The surface that this nanobody covers on its target, a phosphatidylethanolamine-binding protein from Acetobacteraceae, is made of strands, the loops beside them and a short stretch of helix. The strands present both hydrophobic and polar side chains, while the loops are rich in acidic ones. All structures and outcomes described here are computed, and none comes from an experiment.

The target has the sequence MGVMTVTLAMAPGPGFPEGSPAHRYILALALDGDGRPDAPAWIADEEPWPAMRIRPGETDIRGDVQYDEDSGWSLRFFNQADDRSDAPATGLTVHETLRPGAYVTVNEPEGEARSFRVVGVEAV

The starting nanobody has the sequence EVQLVESGGGVVQPGGSLRLSCAASGFTIGRYDLYWYRQAAGIERELIASIGVFGGIYYVDSVKGRFTISRDNSENTMYLQMNSLRAEDTGLYYCARPLIKPTGSKSRYTRAKVYWGQGTLVTVSS

This is the structural model for those sequences.
């Protein structure tokens, strides 16, 4: 049950040539021995791995981390009034050990994939 | 066994204050978004406030500025401070751990259940 809090901030990319520290994801997830999201731990854990999406000018949106053997890691975001979601999942592609300065690709359903930088990894 | 137990309800005059508690057992409240609902007689339950794992707080417009949701993870307890109470706030107040479902048709994942407390009655009358 040793989940870590991983904070992501938008890295430089299209429309944001210097990135955006205000565009964030906050994720609870366990990391394996290589510092990557731990799929066996997710499968074994009956409790959620919560997530939050933060965008300037928008209400923060809550969700959780999901794992699928075929499609990999993703985030599921819920309606503010309940815990159900009909929205397409937000994909996560982890290329490297999750430590401050590492990059994660986020595939948002409404647009293009974007790089996010790990800005914090903290024990919960 | 997962349980939620509300307490702190009672009879209060308009303008008064009450502090509700939601004591949780059988799970770690710090891993869940948590919710307060209320139900007046003859009306469906209304979500009135919620608090997220990472801090996000929601209030319905009718209670905003009067109610404050909080939690103490070390006591595994959520609170609702209710100030400036009005007759329309009368009802049965519930805390809830919402339904958490795995993605779609994935059969390998355990489905979470919605858990409700038994409710605590708040009566605002002269």
């Amino acid at each position: 049950m040793g989940v870590m809090t991983v904070t992501l901030a938008m890295a430089p990319g299209p429309g944001f040539p210097e990135g955006s520290p205000a565009h964030r994801y906050i994720l609870a997830l366990a990391l394996d021995g290589d510092g990557r999201p731990d799929a066996p731990a997710w499968i074994a854990d009956e409790e959620p791995w919560p997530a939050m999406r933060i965008r300037p000018g928008e209400t923060d949106i809550r969700g959780d981390v999901q794992y699928d053997e075929d499609s990999g890691w993703s985030l599921r975001f819920f309606n503010q009034a309940d815990d159900r979601s009909d929205a397409p999942a937000t994909g996560l592609t982890v290329h490297e050990t999750l430590r401050p300065g590492a990059y994660v690709t986020v595939n948002e359903p409404e647009g293009e994939a974007r790089s996010f930088r790990v800005v914090g990894v903290e024990a919960v | 066994e997962v349980q939620l137990v509300e307490s702190g309800g009672g009879v209060v005059q308009p303008g008064g204050s009450l502090r509700l508690s939601c004591a949780a057992s059988g799970f770690t409240i710090g891993r869940y978004d948590l919710y307060w609902y209320r139900q007046a007689a003859g009306i469906e339950r209304e979500l009135i406030a919620s608090i997220g794992v990472f801090g996000g707080i929601y209030y319905v417009d009718s209670v905003k500025g009067r109610f404050t949701i909080s939690r103490d993870n070390s006591e595994n307890t959520m609170y609702l401070q209710m100030n400036s109470l009005r007759a329309e706030d009368t009802g049965l107040y519930y805390c809830a751990r919402p339904l958490i479902k795995p993605t779609g048709s994935k059969s390998r994942y355990t489905r979470a259940k919605v858990y409700w407390g038994q409710g605590t009655l708040v009566t605002v009358s002269s």

Residues are numbered sequentially along each chain. Each mutant is made from, and compared with, the current lead, the best design up to that point.

The first substitution, I57E, replaces a CDR2 isoleucine that has no lasting contact with the target. It is predicted to improve binding, and the mutant becomes the current lead. The new glutamate only grazes target Arg62, so the benefit may come from general attraction between opposite charges.

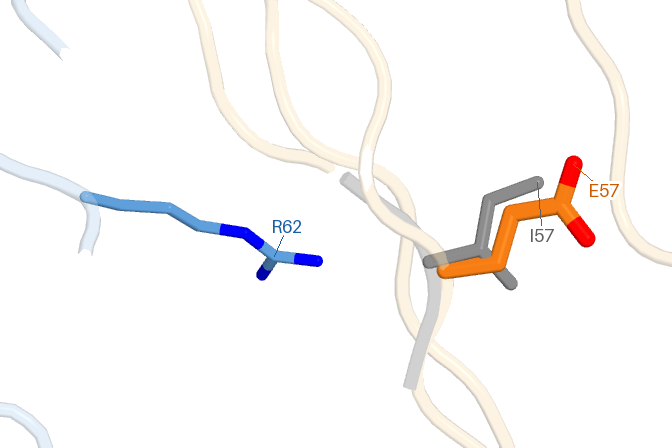
I57E beside target Arg62, with the old side chain in gray, the new one in orange and target residues in blue. Only one of the repeated predictions is pictured each time, with dashes for its possible hydrogen bonds; only those that persist from model to model count as bonds in the text.

Y32H+F54I+G104D alters all three CDRs. Binder Tyr32 lies against target Glu47 and Pro48 and hydrogen-bonds to the former, Phe54 covers a hydrophobic target patch (Ile26, Leu27, Ala28, Pro50, Ala51 and Met52), and the Gly104 backbone bonds to target Gln66. Predicted affinity is far lower, and the mutant cannot be placed reliably. Losing the phenyl ring is a plausible cause, but the substitutions cannot be judged separately.

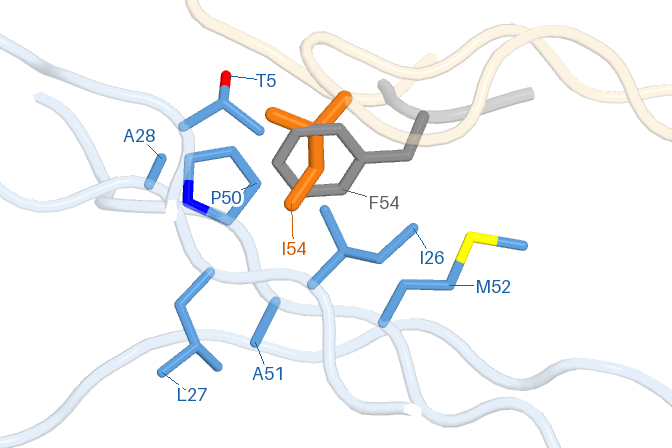
F54I among target Ile26, Leu27, Ala28, Pro50, Ala51 and Met52.

In CDR3, S107Q lengthens a serine that just reaches target Arg76. The ranking is essentially unchanged, and the current lead stays. The glutamine finds no steady partner, which suggests that a longer neutral side chain adds little here.

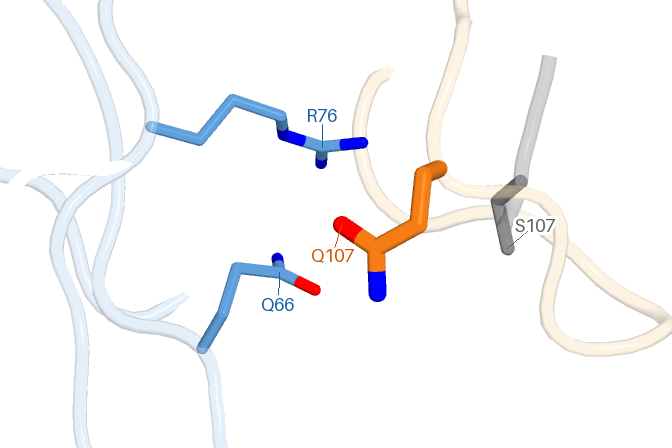
S107Q near target Gln66 and Arg76.

R31I changes a CDR1 arginine that forms a salt bridge with target Asp45, hydrogen-bonds to the backbone of target Pro48 and rests against target Val3 and Glu47. The mutant ranks far lower and has no dependable modelled pose. Isoleucine offers neither a charge nor a side-chain donor, probably leaving this acidic loop without a suitable partner.

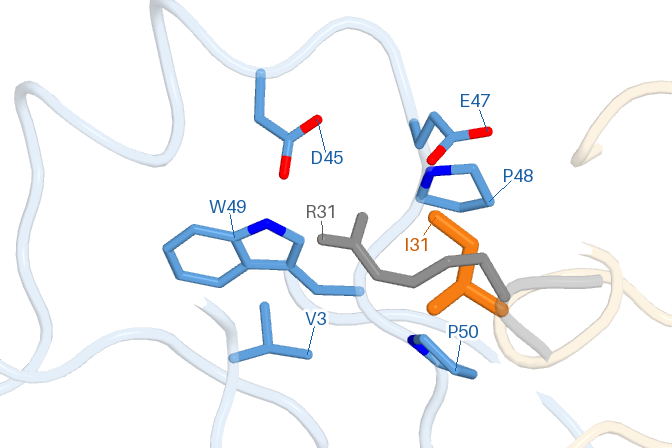
R31I overlaid on the current lead's pose, with target Val3, Asp45, Glu47 and Pro48.

R31A cuts the same arginine back to a methyl group. This is predicted to impair binding severely, and the placement is again uncertain. Since alanine is unlikely to clash, the loss of the arginine's interactions seems sufficient explanation.

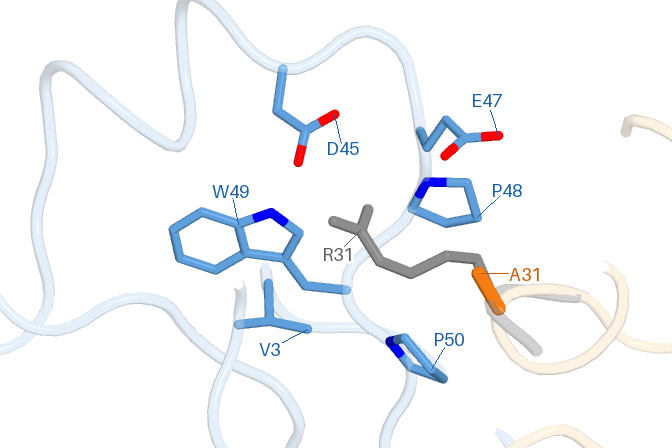
R31A overlaid on the current lead's pose, near target Asp45, Glu47 and Pro48.

T28S+R31S+K101D combines a serine at position 31 with two other substitutions. The backbone of binder Thr28 bonds to target Glu47, while binder Lys101 contacts target Trp42, Glu46 and Pro48 and bonds to the target backbone at Trp42 and Asp45. The combination is predicted to bind far worse, with no clear pose. Besides removing the arginine, it puts a negative charge near an acidic loop, which may add repulsion.

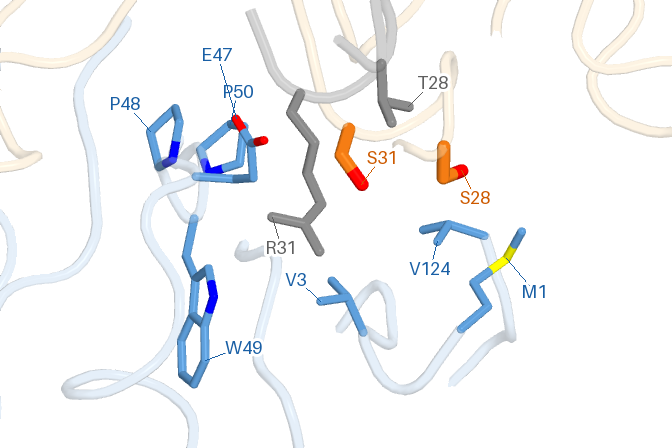
T28S and R31S with target Met1, Val3, Glu47 and Pro48.

R31S alone isolates the replacement of the arginine that pairs with target Asp45. Predicted affinity is again far lower, and no trustworthy complex emerges. This substitution is thus enough for a large loss, presumably because a short hydroxyl side chain lacks arginine's reach and charge.

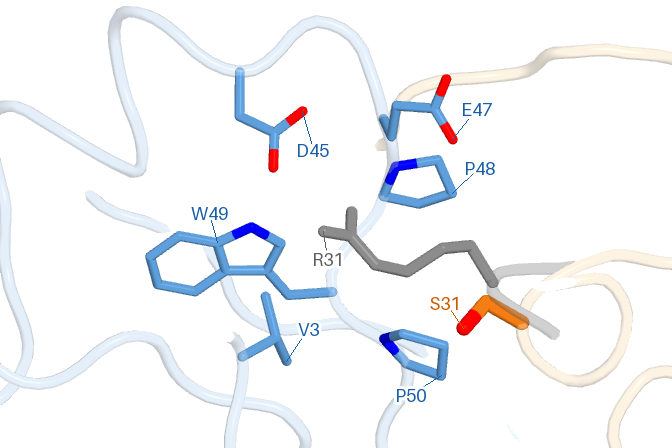
R31S beside target Val3, Asp45, Glu47 and Pro48.

G52S adds a side chain to a CDR2 glycine in marginal contact with target Arg62. It is predicted to destabilize the complex greatly. The serine brushes target Met52, while binder Gly56 and Tyr35 lose their hydrogen bonds to target Arg62 and Asp83, respectively, and binder Tyr32 stops packing against target Glu47. There may be too little room for even a small side chain.

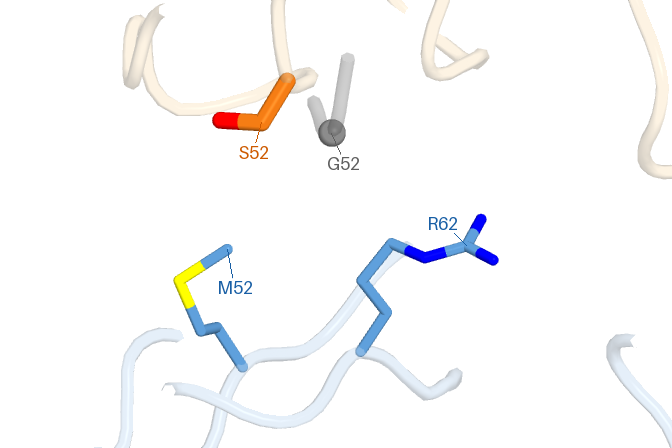
G52S with target Met52 and Arg62.

R31W puts a large aromatic group in place of the arginine at the target's acidic loop. The mutant ranks far below the current lead, and its position on the target is unresolved. Bulk apparently cannot stand in for a flexible, positively charged side chain.

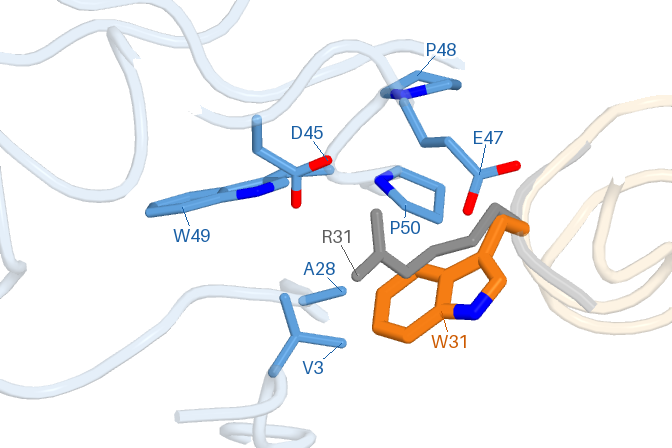
R31W overlaid on the current lead's pose, with target Val3, Asp45, Glu47 and Pro48.

F54Y adds a hydroxyl to the CDR2 ring that covers the target's hydrophobic patch. Predicted affinity is lower. The tyrosine bonds to the target backbone at Ala28 and Pro50 but no longer packs against target Leu27 and Ala28. Elsewhere the binder gains contact with target Glu46 and loses interactions with target Arg62, Asp83 and Arg84. Accommodating the hydroxyl seems to cost more than its hydrogen bonds return.

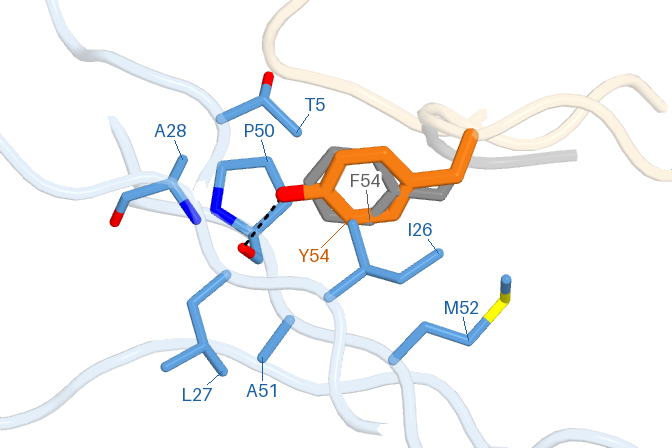
F54Y among target Ile26, Leu27, Ala28, Pro50 and Met52.

In G56L+Y58H+R111E, the affected binder residues are Gly56, whose backbone bonds to target Arg62, Tyr58, which lightly touches that arginine, and Arg111, which lies against target Phe78 and forms a salt bridge with target Asp83. The mutant is predicted to bind worse. In a shifted pose, the leucine meets target Met52 and Asp60, the other new residues lack steady contacts, and binder Thr110 leaves target Arg84. The charge reversal may contribute, although its effect is not isolated.

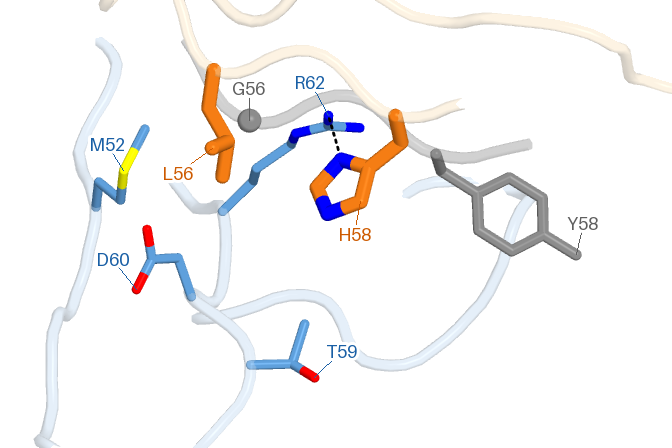
G56L and Y58H near target Met52, Asp60 and Arg62.

G104L replaces the CDR3 glycine whose backbone bonds to target Gln66. The mutant ranks lower. That bond disappears and the leucine makes no lasting contact, perhaps because the loop needs glycine's flexibility to approach the strand.

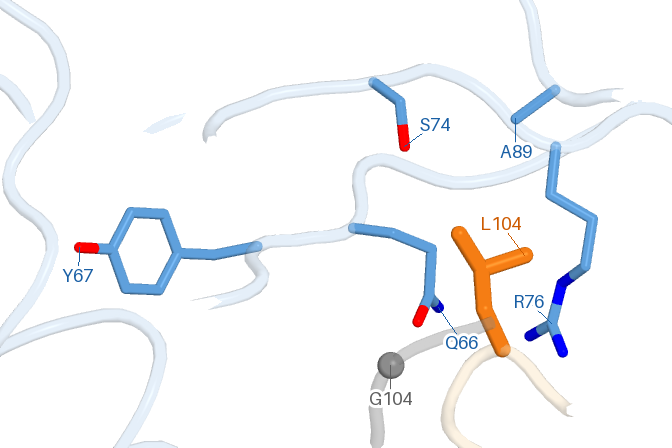
G104L near target Gln66, Tyr67 and Arg76.

R31H+Y58W+P102L exchanges the arginine paired with target Asp45, the tyrosine grazing target Arg62 and a CDR3 proline resting on target Arg76. Predicted affinity is far lower, and no reliable pose is found. Histidine, shorter than arginine and mostly neutral, could explain this, but the other substitutions may share responsibility.

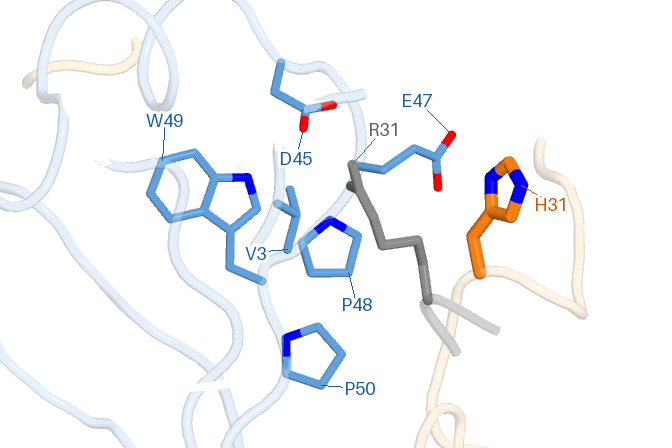
R31H with target Val3, Asp45, Glu47 and Pro48.

D33A removes a CDR1 carboxylate lying against target Arg62. The substitution is predicted to impair binding. Alanine still touches the arginine, although binder Arg111 no longer packs against target Asp83. The aspartate's likely value is its complementary charge.

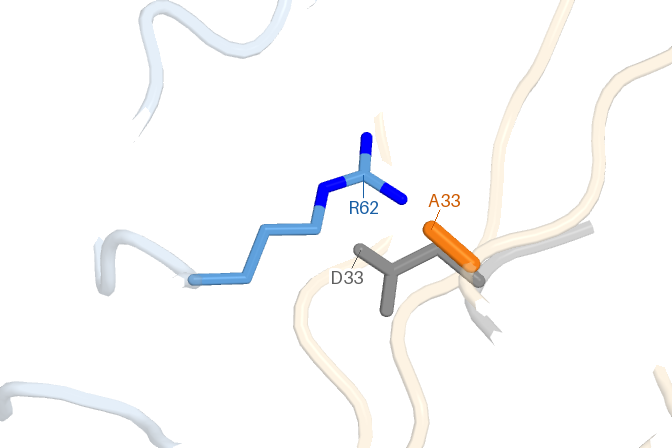
D33A beside target Arg62.

R31F+Y32P+G52H changes two CDR1 residues that engage target Glu47 and Pro48, along with the glycine near target Arg62. The mutant ranks far lower and cannot be positioned with confidence. Lost charge, a backbone constrained by proline and crowding at position 52 are all possible causes.

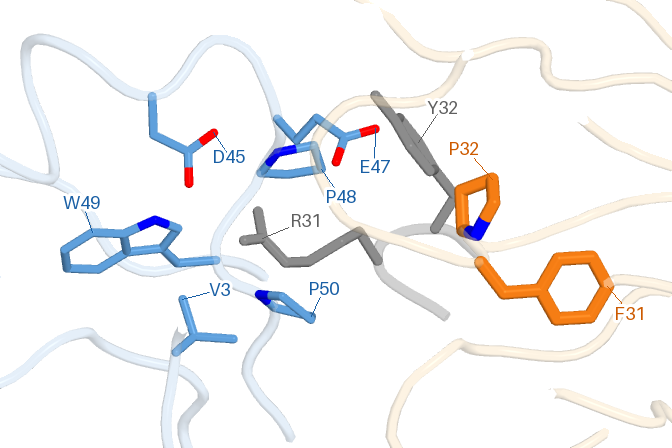
R31F and Y32P overlaid on the current lead's pose, near target Asp45, Glu47 and Pro48.

P102K replaces the CDR3 proline that sits against target Arg76. It is predicted to stabilize the complex and joins I57E in the current lead. The pose shifts, and the lysine contacts target Trp42 and Glu47, taking over the bonds that binder Lys101 made to the target backbone at Trp42 and Asp45. Its own backbone bonds to target Gln66 and Arg76, and that of Lys101 to Arg76. These gains apparently outweigh lost interactions of binder Tyr32, Tyr35 and Ser50, perhaps because lysine supplies both an ammonium group for exposed carbonyls and the backbone NH that proline lacks.

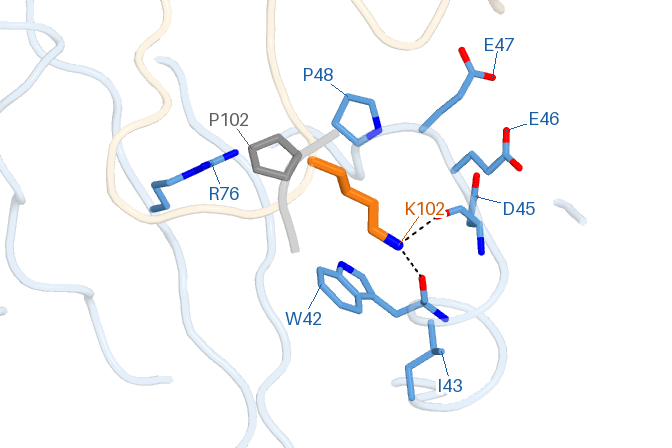
P102K with target Trp42, Asp45, Glu47 and Arg76.

E57I+I100Y+S107R restores isoleucine at binder position 57, which now has no steady partner, and replaces binder Ile100, lying on target Phe78, and Ser107, just reaching target Arg76. Predicted affinity is higher, and all three substitutions enter the current lead. Binder Tyr100 rests against target Glu47 and Pro48 and hydrogen-bonds to target Asp64, binder Arg107 meets target Asp82, and Ile57 makes no lasting contact. Binder Arg31 also gains packing with target Pro48, and Lys102 a bond to the backbone of target Ile43. A hydroxyl and a positive charge plausibly suit these acidic surroundings, but no single substitution can be credited.

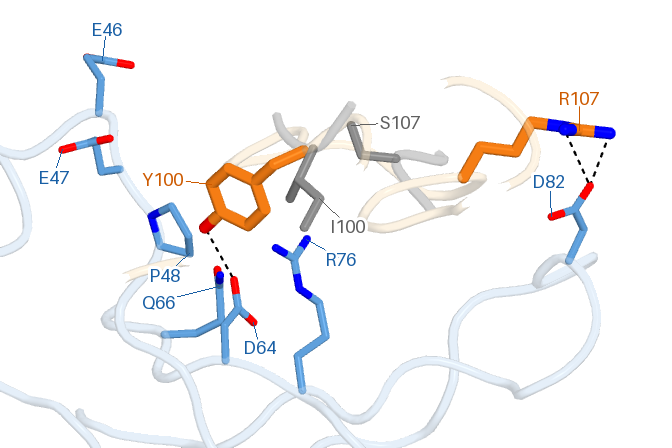
I100Y and S107R near target Glu47, Pro48, Asp64 and Asp82, with the previous binder overlaid on the new pose.

T28A shortens a CDR1 threonine that hydrogen-bonds to target Glu47 through both backbone and side chain. The mutant is predicted to bind far worse. Only the backbone bond survives, and in a shifted pose binder Phe54 leaves target Thr5 while Lys101 and Lys102 lose their backbone bonds to target Arg76. The hydroxyl may help hold the whole binder in register.

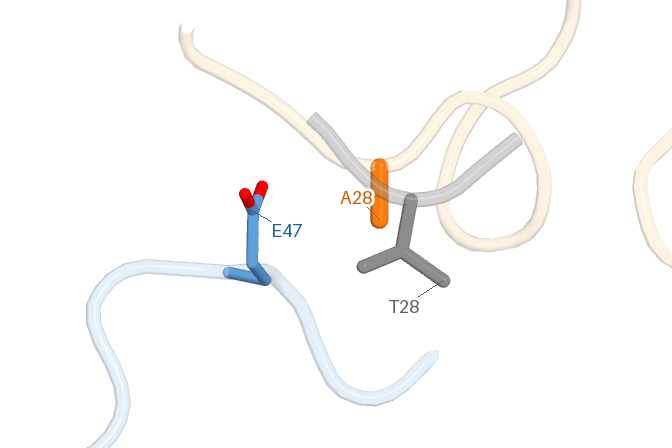
T28A beside target Glu47.

The best design overall carries I100Y+P102K+S107R relative to the start, ranks far higher than it and has a confidently predicted interface. Its sequence is EVQLVESGGGVVQPGGSLRLSCAASGFTIGRYDLYWYRQAAGIERELIASIGVFGGIYYVDSVKGRFTISRDNSENTMYLQMNSLRAEDTGLYYCARPLYKKTGSKRRYTRAKVYWGQGTLVTVSS

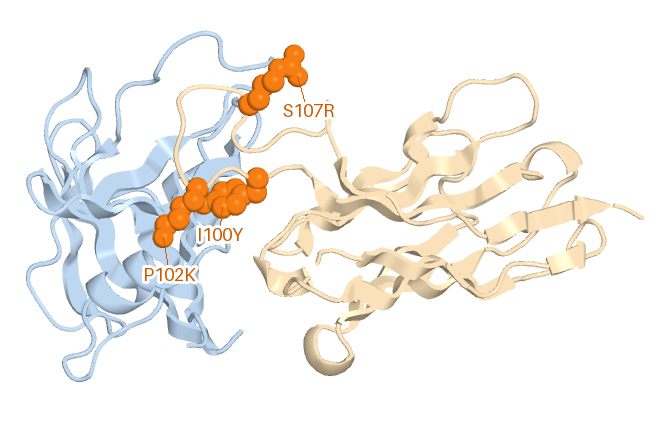
The final complex, with the target in pale blue, the binder in pale orange and the side chains changed by I100Y+P102K+S107R as orange spheres.

The predictions favor a binder that meets the target's acidic loop around Asp45 and Glu47 with positive charge and hydrogen-bond donors. Binder Arg31, for which every replacement tried ranks far lower, the hydroxyl of Thr28 and a lysine at 102 serve this role, with Tyr32 and Tyr100 lying alongside. The target's hydrophobic patch is best matched by binder Phe54, and target Arg62 by the carboxylate of binder Asp33. Binder Tyr100 and Arg107 are supported only as part of a combination. The models argue against neutral residues at binder position 31, a hydroxyl on the ring at 54, trimming Thr28 or Asp33 to alanine, and adding side chains to Gly52 or Gly104.